The starting design is a nanobody of 113 residues, modelled against 2-keto-4-pentenoate hydratase from Actinophytocola.

Target sequence: MTAARFSPGALVEGPAAASIAFVLGSDVDGGTVWDVLAATRALCPVIVTGDRHVLGSPVPVPPVDLRLLGVVLERGGEVVATAAGAAQGHPAAAVAALGPLRAGEIVVTGPLASVGEVRSGDVLVASVGRLGSVEAAVV

Starting nanobody: EVQLVESGGGVVQPGGSLRLSCVASRIDVSLNFMAWYRQTPGNQRDWLATIENDGRTSYADSVKGRFTVSRDNAKNTVYLQMNSLRPEDTALYYCRDYFRGYWGQGTLVTVSS

All structures and binding outcomes here are computed, and none is measured. Numbering runs sequentially along each chain, not by an antibody scheme, and residues belong to the binder unless marked as the target's.

The nanobody sits mostly on loops. In CDR3, Y98 and F99 lie against a patch that includes target P15, G50 and P111, while R96 forms a salt bridge with target D51. F33 of CDR1 also meets target P111, and S58 of CDR2 reaches target G116. From the framework, W47 covers target G14 and P15, and D61 pairs with target R119 while lying near the like charge of target E117. Each candidate is made from the baseline, the best design so far.

## Candidate 1: L31Q/N53Y

L31 in CDR1 only grazes target M1 and T2, as N53 in CDR2 does target Q88. Predicted binding under L31Q/N53Y is impaired. The variant has no reliable pose, and such faint original contacts do not explain the loss.

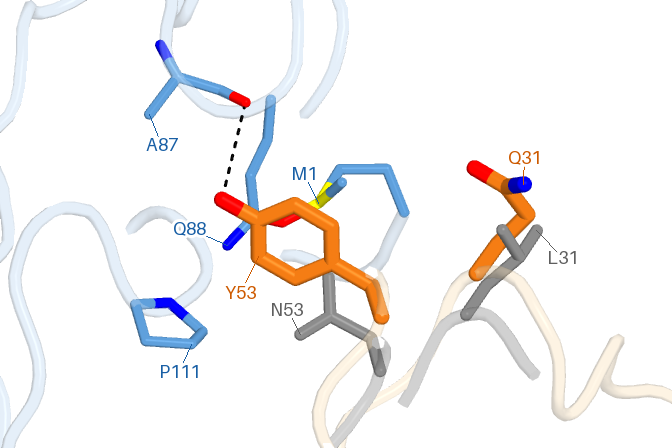
N53Y and L31Q near target M1, Q88 and P111, with old side chains gray, new ones orange and target residues blue. Here and below, any dashes link polar atoms that lie close in one sampled model; the text counts only contacts that most of the models share.

## Candidate 2: E52D/Y98W/R100I

Y98 rests on target P15, T49 and G50 and hydrogen-bonds to the backbone of target P15 and G50. E52 and R100 make only glancing contact. For this variant, the computed strength of binding shrinks. Its placement is uncertain, but tryptophan is bulkier and lacks the hydroxyl, so it may not reproduce those bonds.

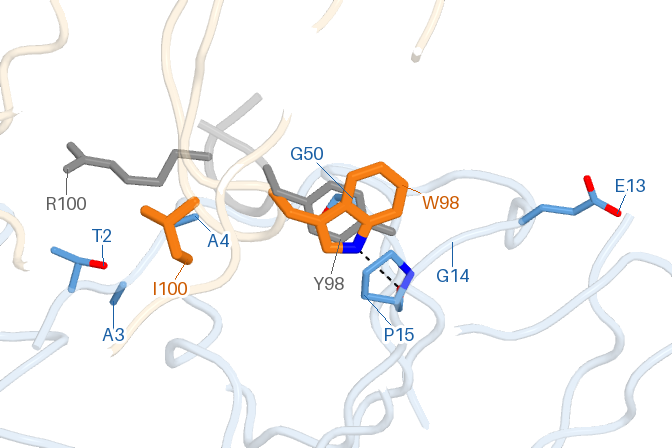
Y98W and R100I beside target T2, A3, P15 and G50.

## Candidate 3: V29L/F33W/Y98I

V29 has no lasting contact, F33 leans on target P111 and S114, and Y98 bonds to the target backbone. I'd call this combination a heavy loser for predicted binding. No dependable pose emerges. Isoleucine cannot make side-chain hydrogen bonds, which may contribute.

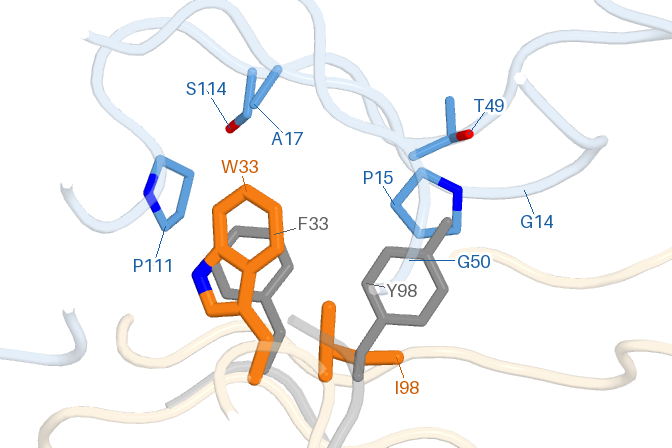
Y98I and F33W overlaid on the baseline pose, near target P15, G50, P111 and S114.

## Candidate 4: R56Y/S58D/Y98S

R56 brushes target S114, S58 hydrogen-bonds to the backbone of target G116, and Y98 spans target P15 and G50. Modelled binding under these mutations is severely impaired, with no settled pose. Serine is probably too short to replace tyrosine, and D58 could repel target E117.

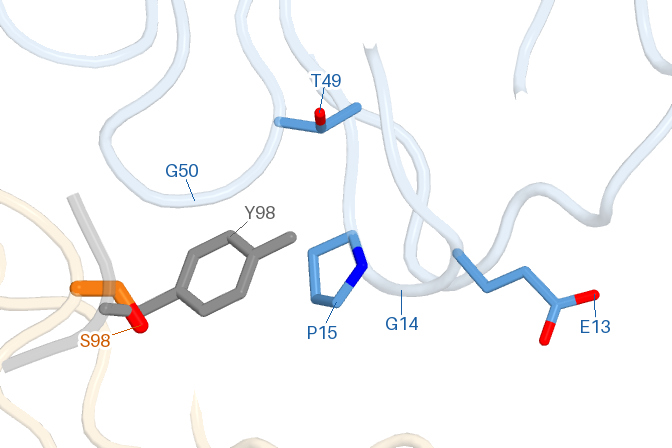
Y98S overlaid on the baseline pose, near target P15, T49 and G50.

## Candidate 5: F33S/Y98T/R100W

F33 and Y98 cover target P111 and P15 respectively, while R100 skims the target's N-terminus. For this variant, the predicted strength of binding shrinks sharply. The new contacts are unresolved, but exchanging both rings for small polar groups plausibly removes too much nonpolar packing.

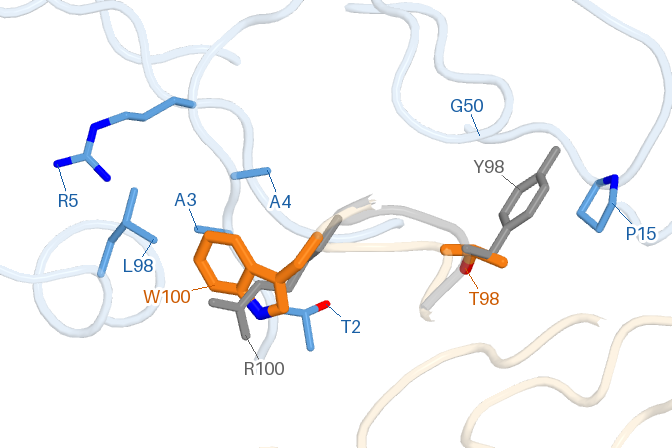
Y98T and R100W overlaid on the baseline pose, near target T2, A4, P15 and G50.

## Candidate 6: S58G/F99M

S58 bonds to target G116, and F99 nestles against target A17, V48 and P111. I'd call S58G/F99M a loser for computed binding. The variant cannot be placed reliably. Glycine gives up the hydroxyl and methionine the rigid ring, and either could be responsible.

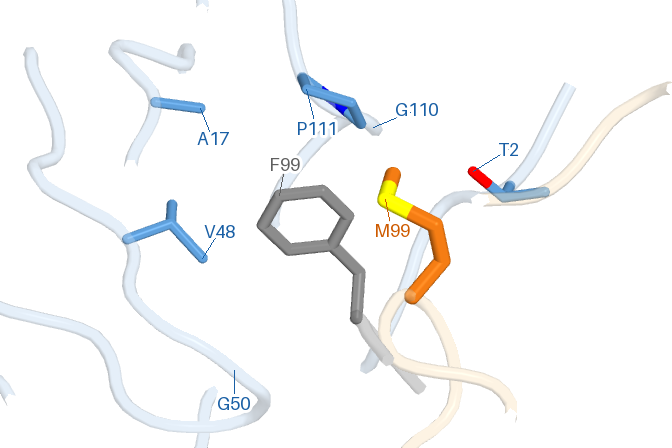
F99M overlaid on the baseline pose, near target A17, V48 and P111.

## Candidate 7: F33W/G101N

F33 lies on target P111 and S114, and G101 just reaches target D51. Predicted binding under F33W/G101N is essentially preserved. W33 keeps the old contacts and adds target P15, while N101 remains marginal. F99 loses target A17, perhaps cancelling the gain. The starting design remains the baseline.

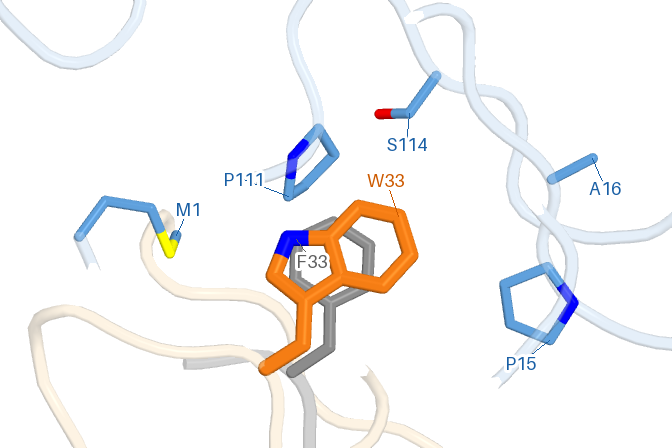
F33W among target P15, P111 and S114.

## Candidate 8: Y59P/Y98R/F99L

Y59 grazes target E117, while Y98 and F99 occupy the patch around target P15 and V48. For this variant, the modelled strength of binding shrinks greatly, and no clear pose remains. Arginine may suit this largely nonpolar patch poorly, and proline may distort the end of CDR2.

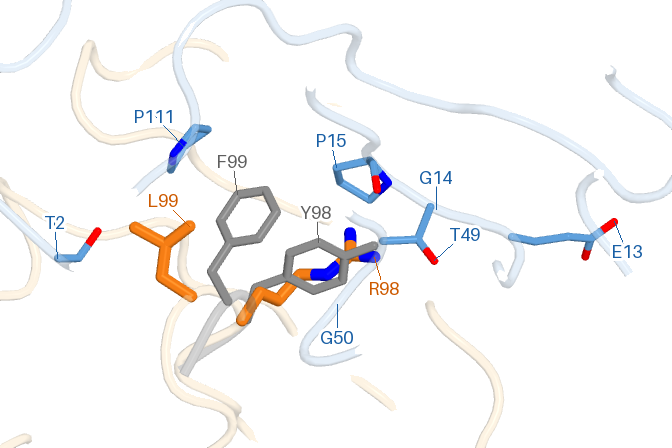
F99L and Y98R overlaid on the baseline pose, near target P15, G50 and P111.

## Candidate 9: F33W/F99I/G101H

F33 and F99 share target P111, and G101 lightly touches target D51. I'd call this set a loser for predicted binding, by a wide margin. Its pose is uncertain. Since F33W is tolerated in candidate 7, suspicion falls on the lost ring at 99 or the added bulk at 101.

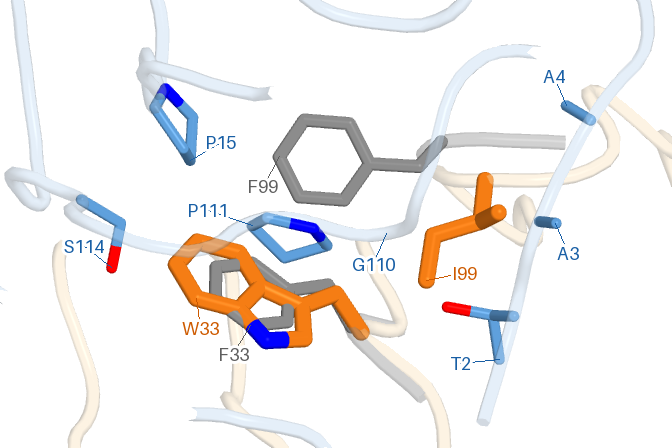
F33W and F99I overlaid on the baseline pose, near target P15, P111 and S114.

## Candidate 10: F33M/R96K/Y98V

F33 contacts target P111 and S114, R96 pairs with target D51, and Y98 bonds to the backbone of target P15 and G50. Predicted binding under F33M/R96K/Y98V is improved, and this becomes the baseline.

The nanobody shifts. M33 lies on target P15 and G116, K96 keeps the salt bridge, and V98 retains only the packing on target P15. T50 and E52 now hydrogen-bond to the backbone of target G116 in place of S58. W47 gains target E13, and D61 escapes the like charge of target E117.

Tyrosine's hydrogen bonds are thus dispensable in this combination, so their loss alone cannot explain the earlier results. Smaller nonpolar side chains at both 33 and 98 may allow a better seating, although no single mutation can take the credit.

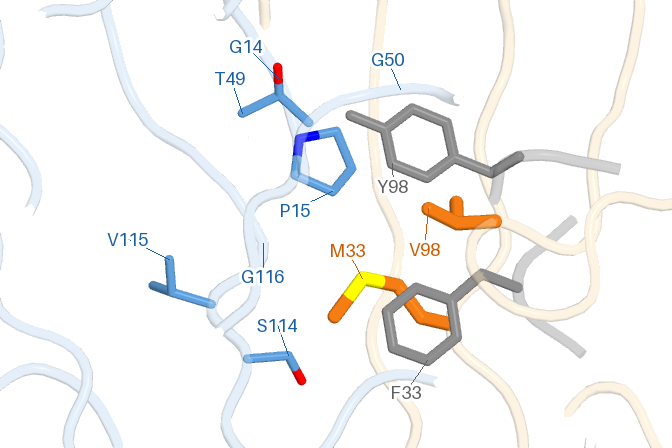
Y98V and F33M with target P15, G50, S114 and G116.

## Candidate 11: S58F/K96N

In the new baseline, S58 hydrogen-bonds to target E117 and K96 pairs with target D51. For the S58F/K96N variant, the computed strength of binding persists. F58 rests on target G116 and E117 and M33 gains target V115, but N96 has no stable partner. Added packing may offset the lost polar bonds. Neither mutation is kept.

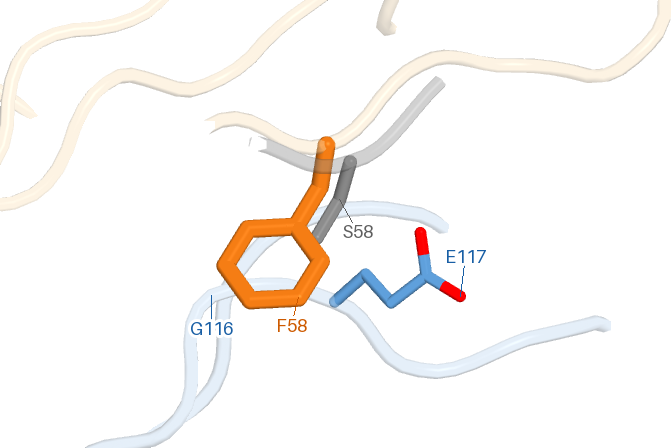
S58F beside target G116 and E117.

## Candidate 12: E52F/Y59D

E52 lies against target G116 and bonds to its backbone, while Y59 makes a backbone hydrogen bond to target R119. I'd call E52F/Y59D a winner for predicted binding, and both mutations join the baseline.

F52 covers target G116, and D59 keeps the backbone bond. The pose moves again, bringing framework Y37 onto target G50 and letting Q44 hydrogen-bond to target S7 and P8. M33 leaves target P15, and W47 and S58 stop packing against target E117.

Glycine exposes its backbone to a flat ring, which may suit F52. Removing a negative charge near target E117 and adding one near target R119 could also help, but these effects are not separated.

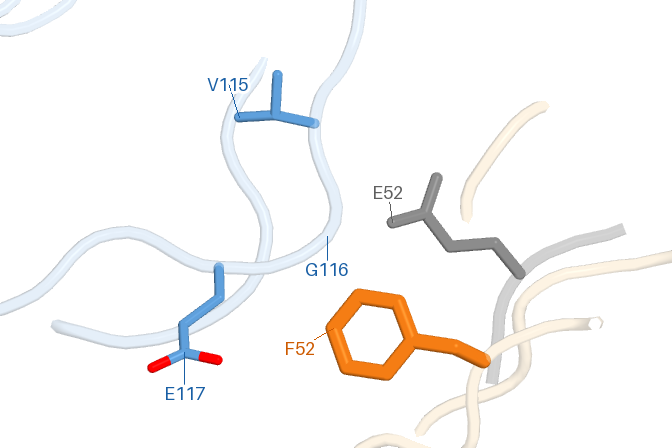
E52F beside target V115, G116 and E117.

## Candidate 13: F52Y/S58D

F52 covers target G116, and S58 now hydrogen-bonds to target E117 and R119. Modelled binding under F52Y/S58D is greatly impaired, leaving no trustworthy pose. As in candidate 4, aspartate may repel target E117, though the new hydroxyl at 52 could also interfere.

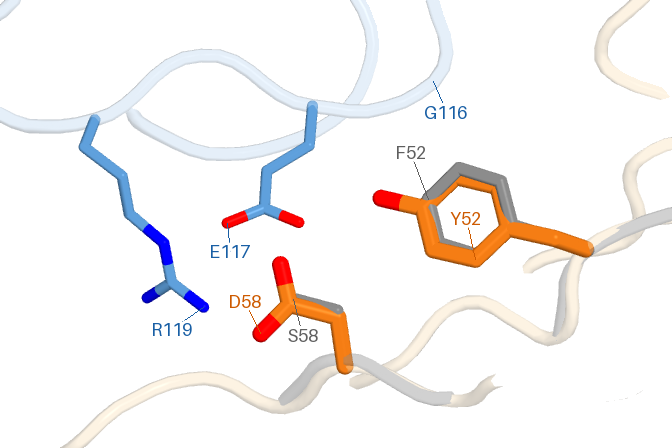
F52Y and S58D overlaid on the baseline pose, near target G116, E117 and R119.

## Candidate 14: D59N/V98T/Y102F

D59 bonds to target R119, V98 touches target P15, and Y102 rests on target T2 while bonding to the backbone of target M1. For this variant, the predicted strength of binding shrinks steeply. No pose is well defined. Shapes change little, so altered charge and polarity are the likelier cause.

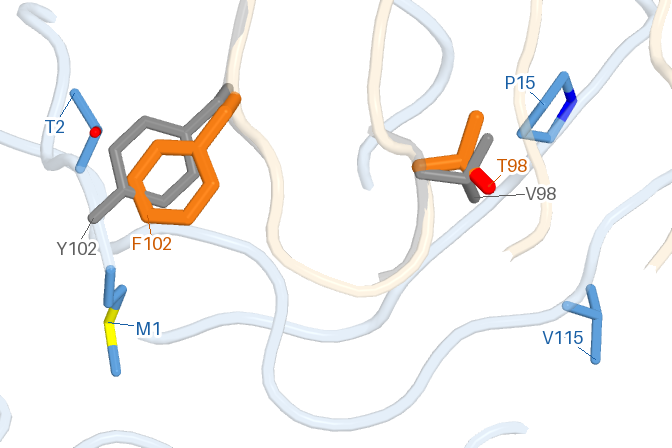
V98T and Y102F overlaid on the baseline pose, near target M1, T2 and P15.

## Candidate 15: D59S/G101M/Y102T

D59 bonds to target R119, G101 skims target T2 and P111, and Y102 holds the target's N-terminus. I'd call this trio a heavy loser for computed binding.

S59 keeps the backbone bond and M101 gains target G110 and P111, but T102 disengages. Q44 also loses its bond to target P8, and W103 leaves target G50. The new packing apparently cannot repay these losses.

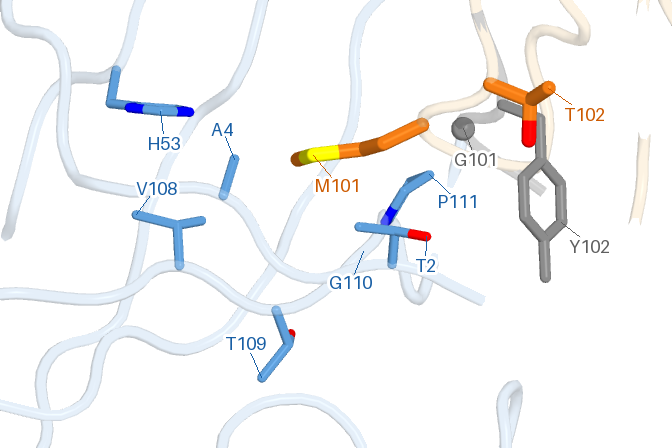
G101M and Y102T with target T2, G110 and P111.

## Candidate 16: M33W/D59Y/V98I

M33 meets target G116, D59 target R119, and V98 target P15. Predicted binding under these mutations is severely impaired, with no reliable placement. Every side chain grows, so crowding is plausible. Tryptophan's earlier tolerance at 33 need not survive a change of pose.

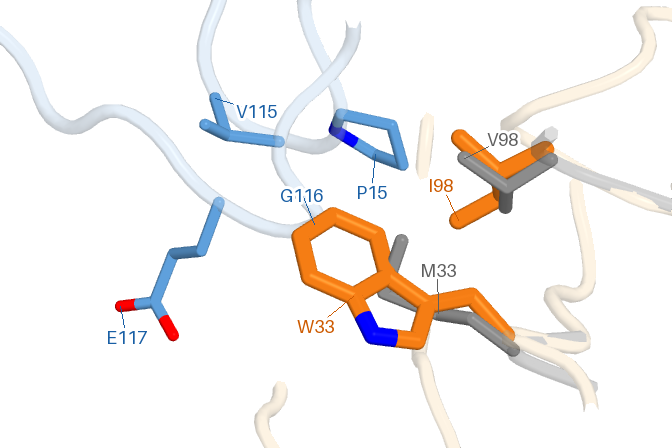
M33W and V98I overlaid on the baseline pose, near target P15, V115 and G116.

## Candidate 17: F99W/R100N/Y102N

F99 now makes a backbone hydrogen bond to target Q88, R100 lies against that same residue, and Y102 engages target M1 and T2. For this variant, the modelled strength of binding shrinks drastically. Its contacts are uncertain, but the asparagines may be too short to reach the old partners.

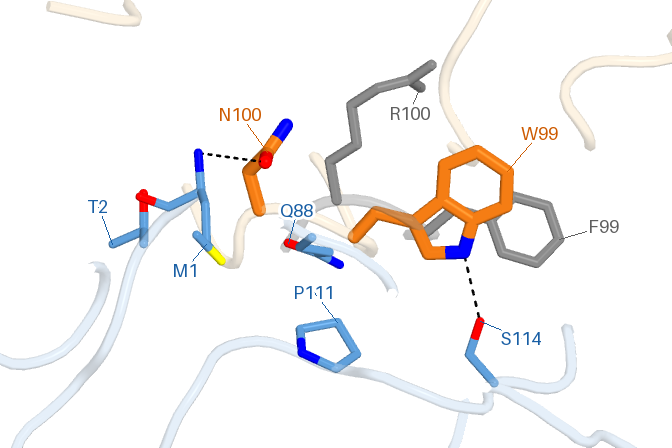
F99W and R100N near target M1, T2, Q88 and P111.

## Candidate 18: D28P/M33N/R100P

D28 has no regular partner, M33 touches target G116, and R100 leans on target Q88. I'd call this set a major loser for predicted binding. No convincing pose appears. Prolines may bend CDR1 and CDR3 unfavorably, and asparagine may lose methionine's packing.

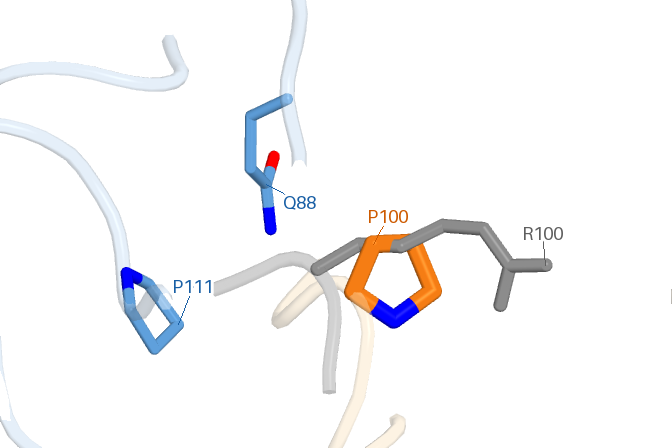
R100P near target Q88 and P111.

## What the target wants

The best design is candidate 12, carrying F33M/E52F/Y59D/R96K/Y98V. Its predicted binding is far better than the start's, and its interface is modelled with confidence.

Final sequence: EVQLVESGGGVVQPGGSLRLSCVASRIDVSLNMMAWYRQTPGNQRDWLATIFNDGRTSDADSVKGRFTVSRDNAKNTVYLQMNSLRPEDTALYYCKDVFRGYWGQGTLVTVSS

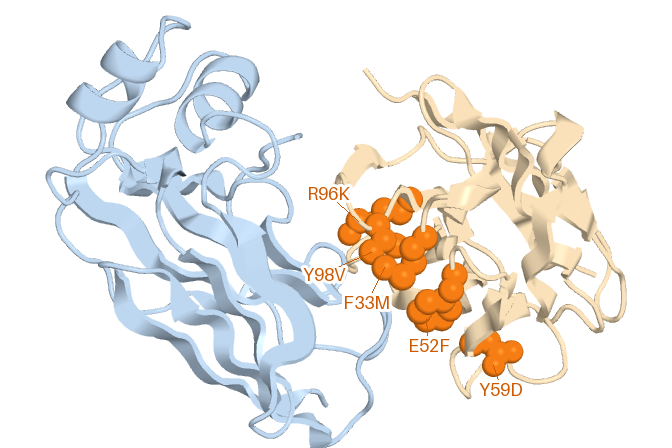
The final complex, with the target pale blue, the binder pale orange and side chains that differ from the start as orange spheres.

The predictions favor nonpolar cover for the target's proline and glycine surfaces: compact V98 and aromatic W47 on target P15, and flexible M33 with flat F52 on target G116. Beside them, small, neutral S58 bonds to target E117 and R119. Position 59 bonds through its backbone, as tyrosine, aspartate or serine, so the value of its charge is unproven. In CDR3, F99 and long R100 meet target Q88, while Y102 offers a ring and hydroxyl to the target's N-terminus.

The framework carries much of the remainder. Aromatic Y37 and W103 cover target G50, polar Q44 bonds to target S7, P8 and D51, and R45 and D46 form salt bridges with target D51 and R52 respectively.

In this pose, the predictions disfavor combinations that put aspartate at 58, enlarge 33 and 98 or make them polar, remove Y102, or introduce loop prolines. Because every candidate changes several residues, these preferences are inferences, best applied together and rechecked whenever the pose moves.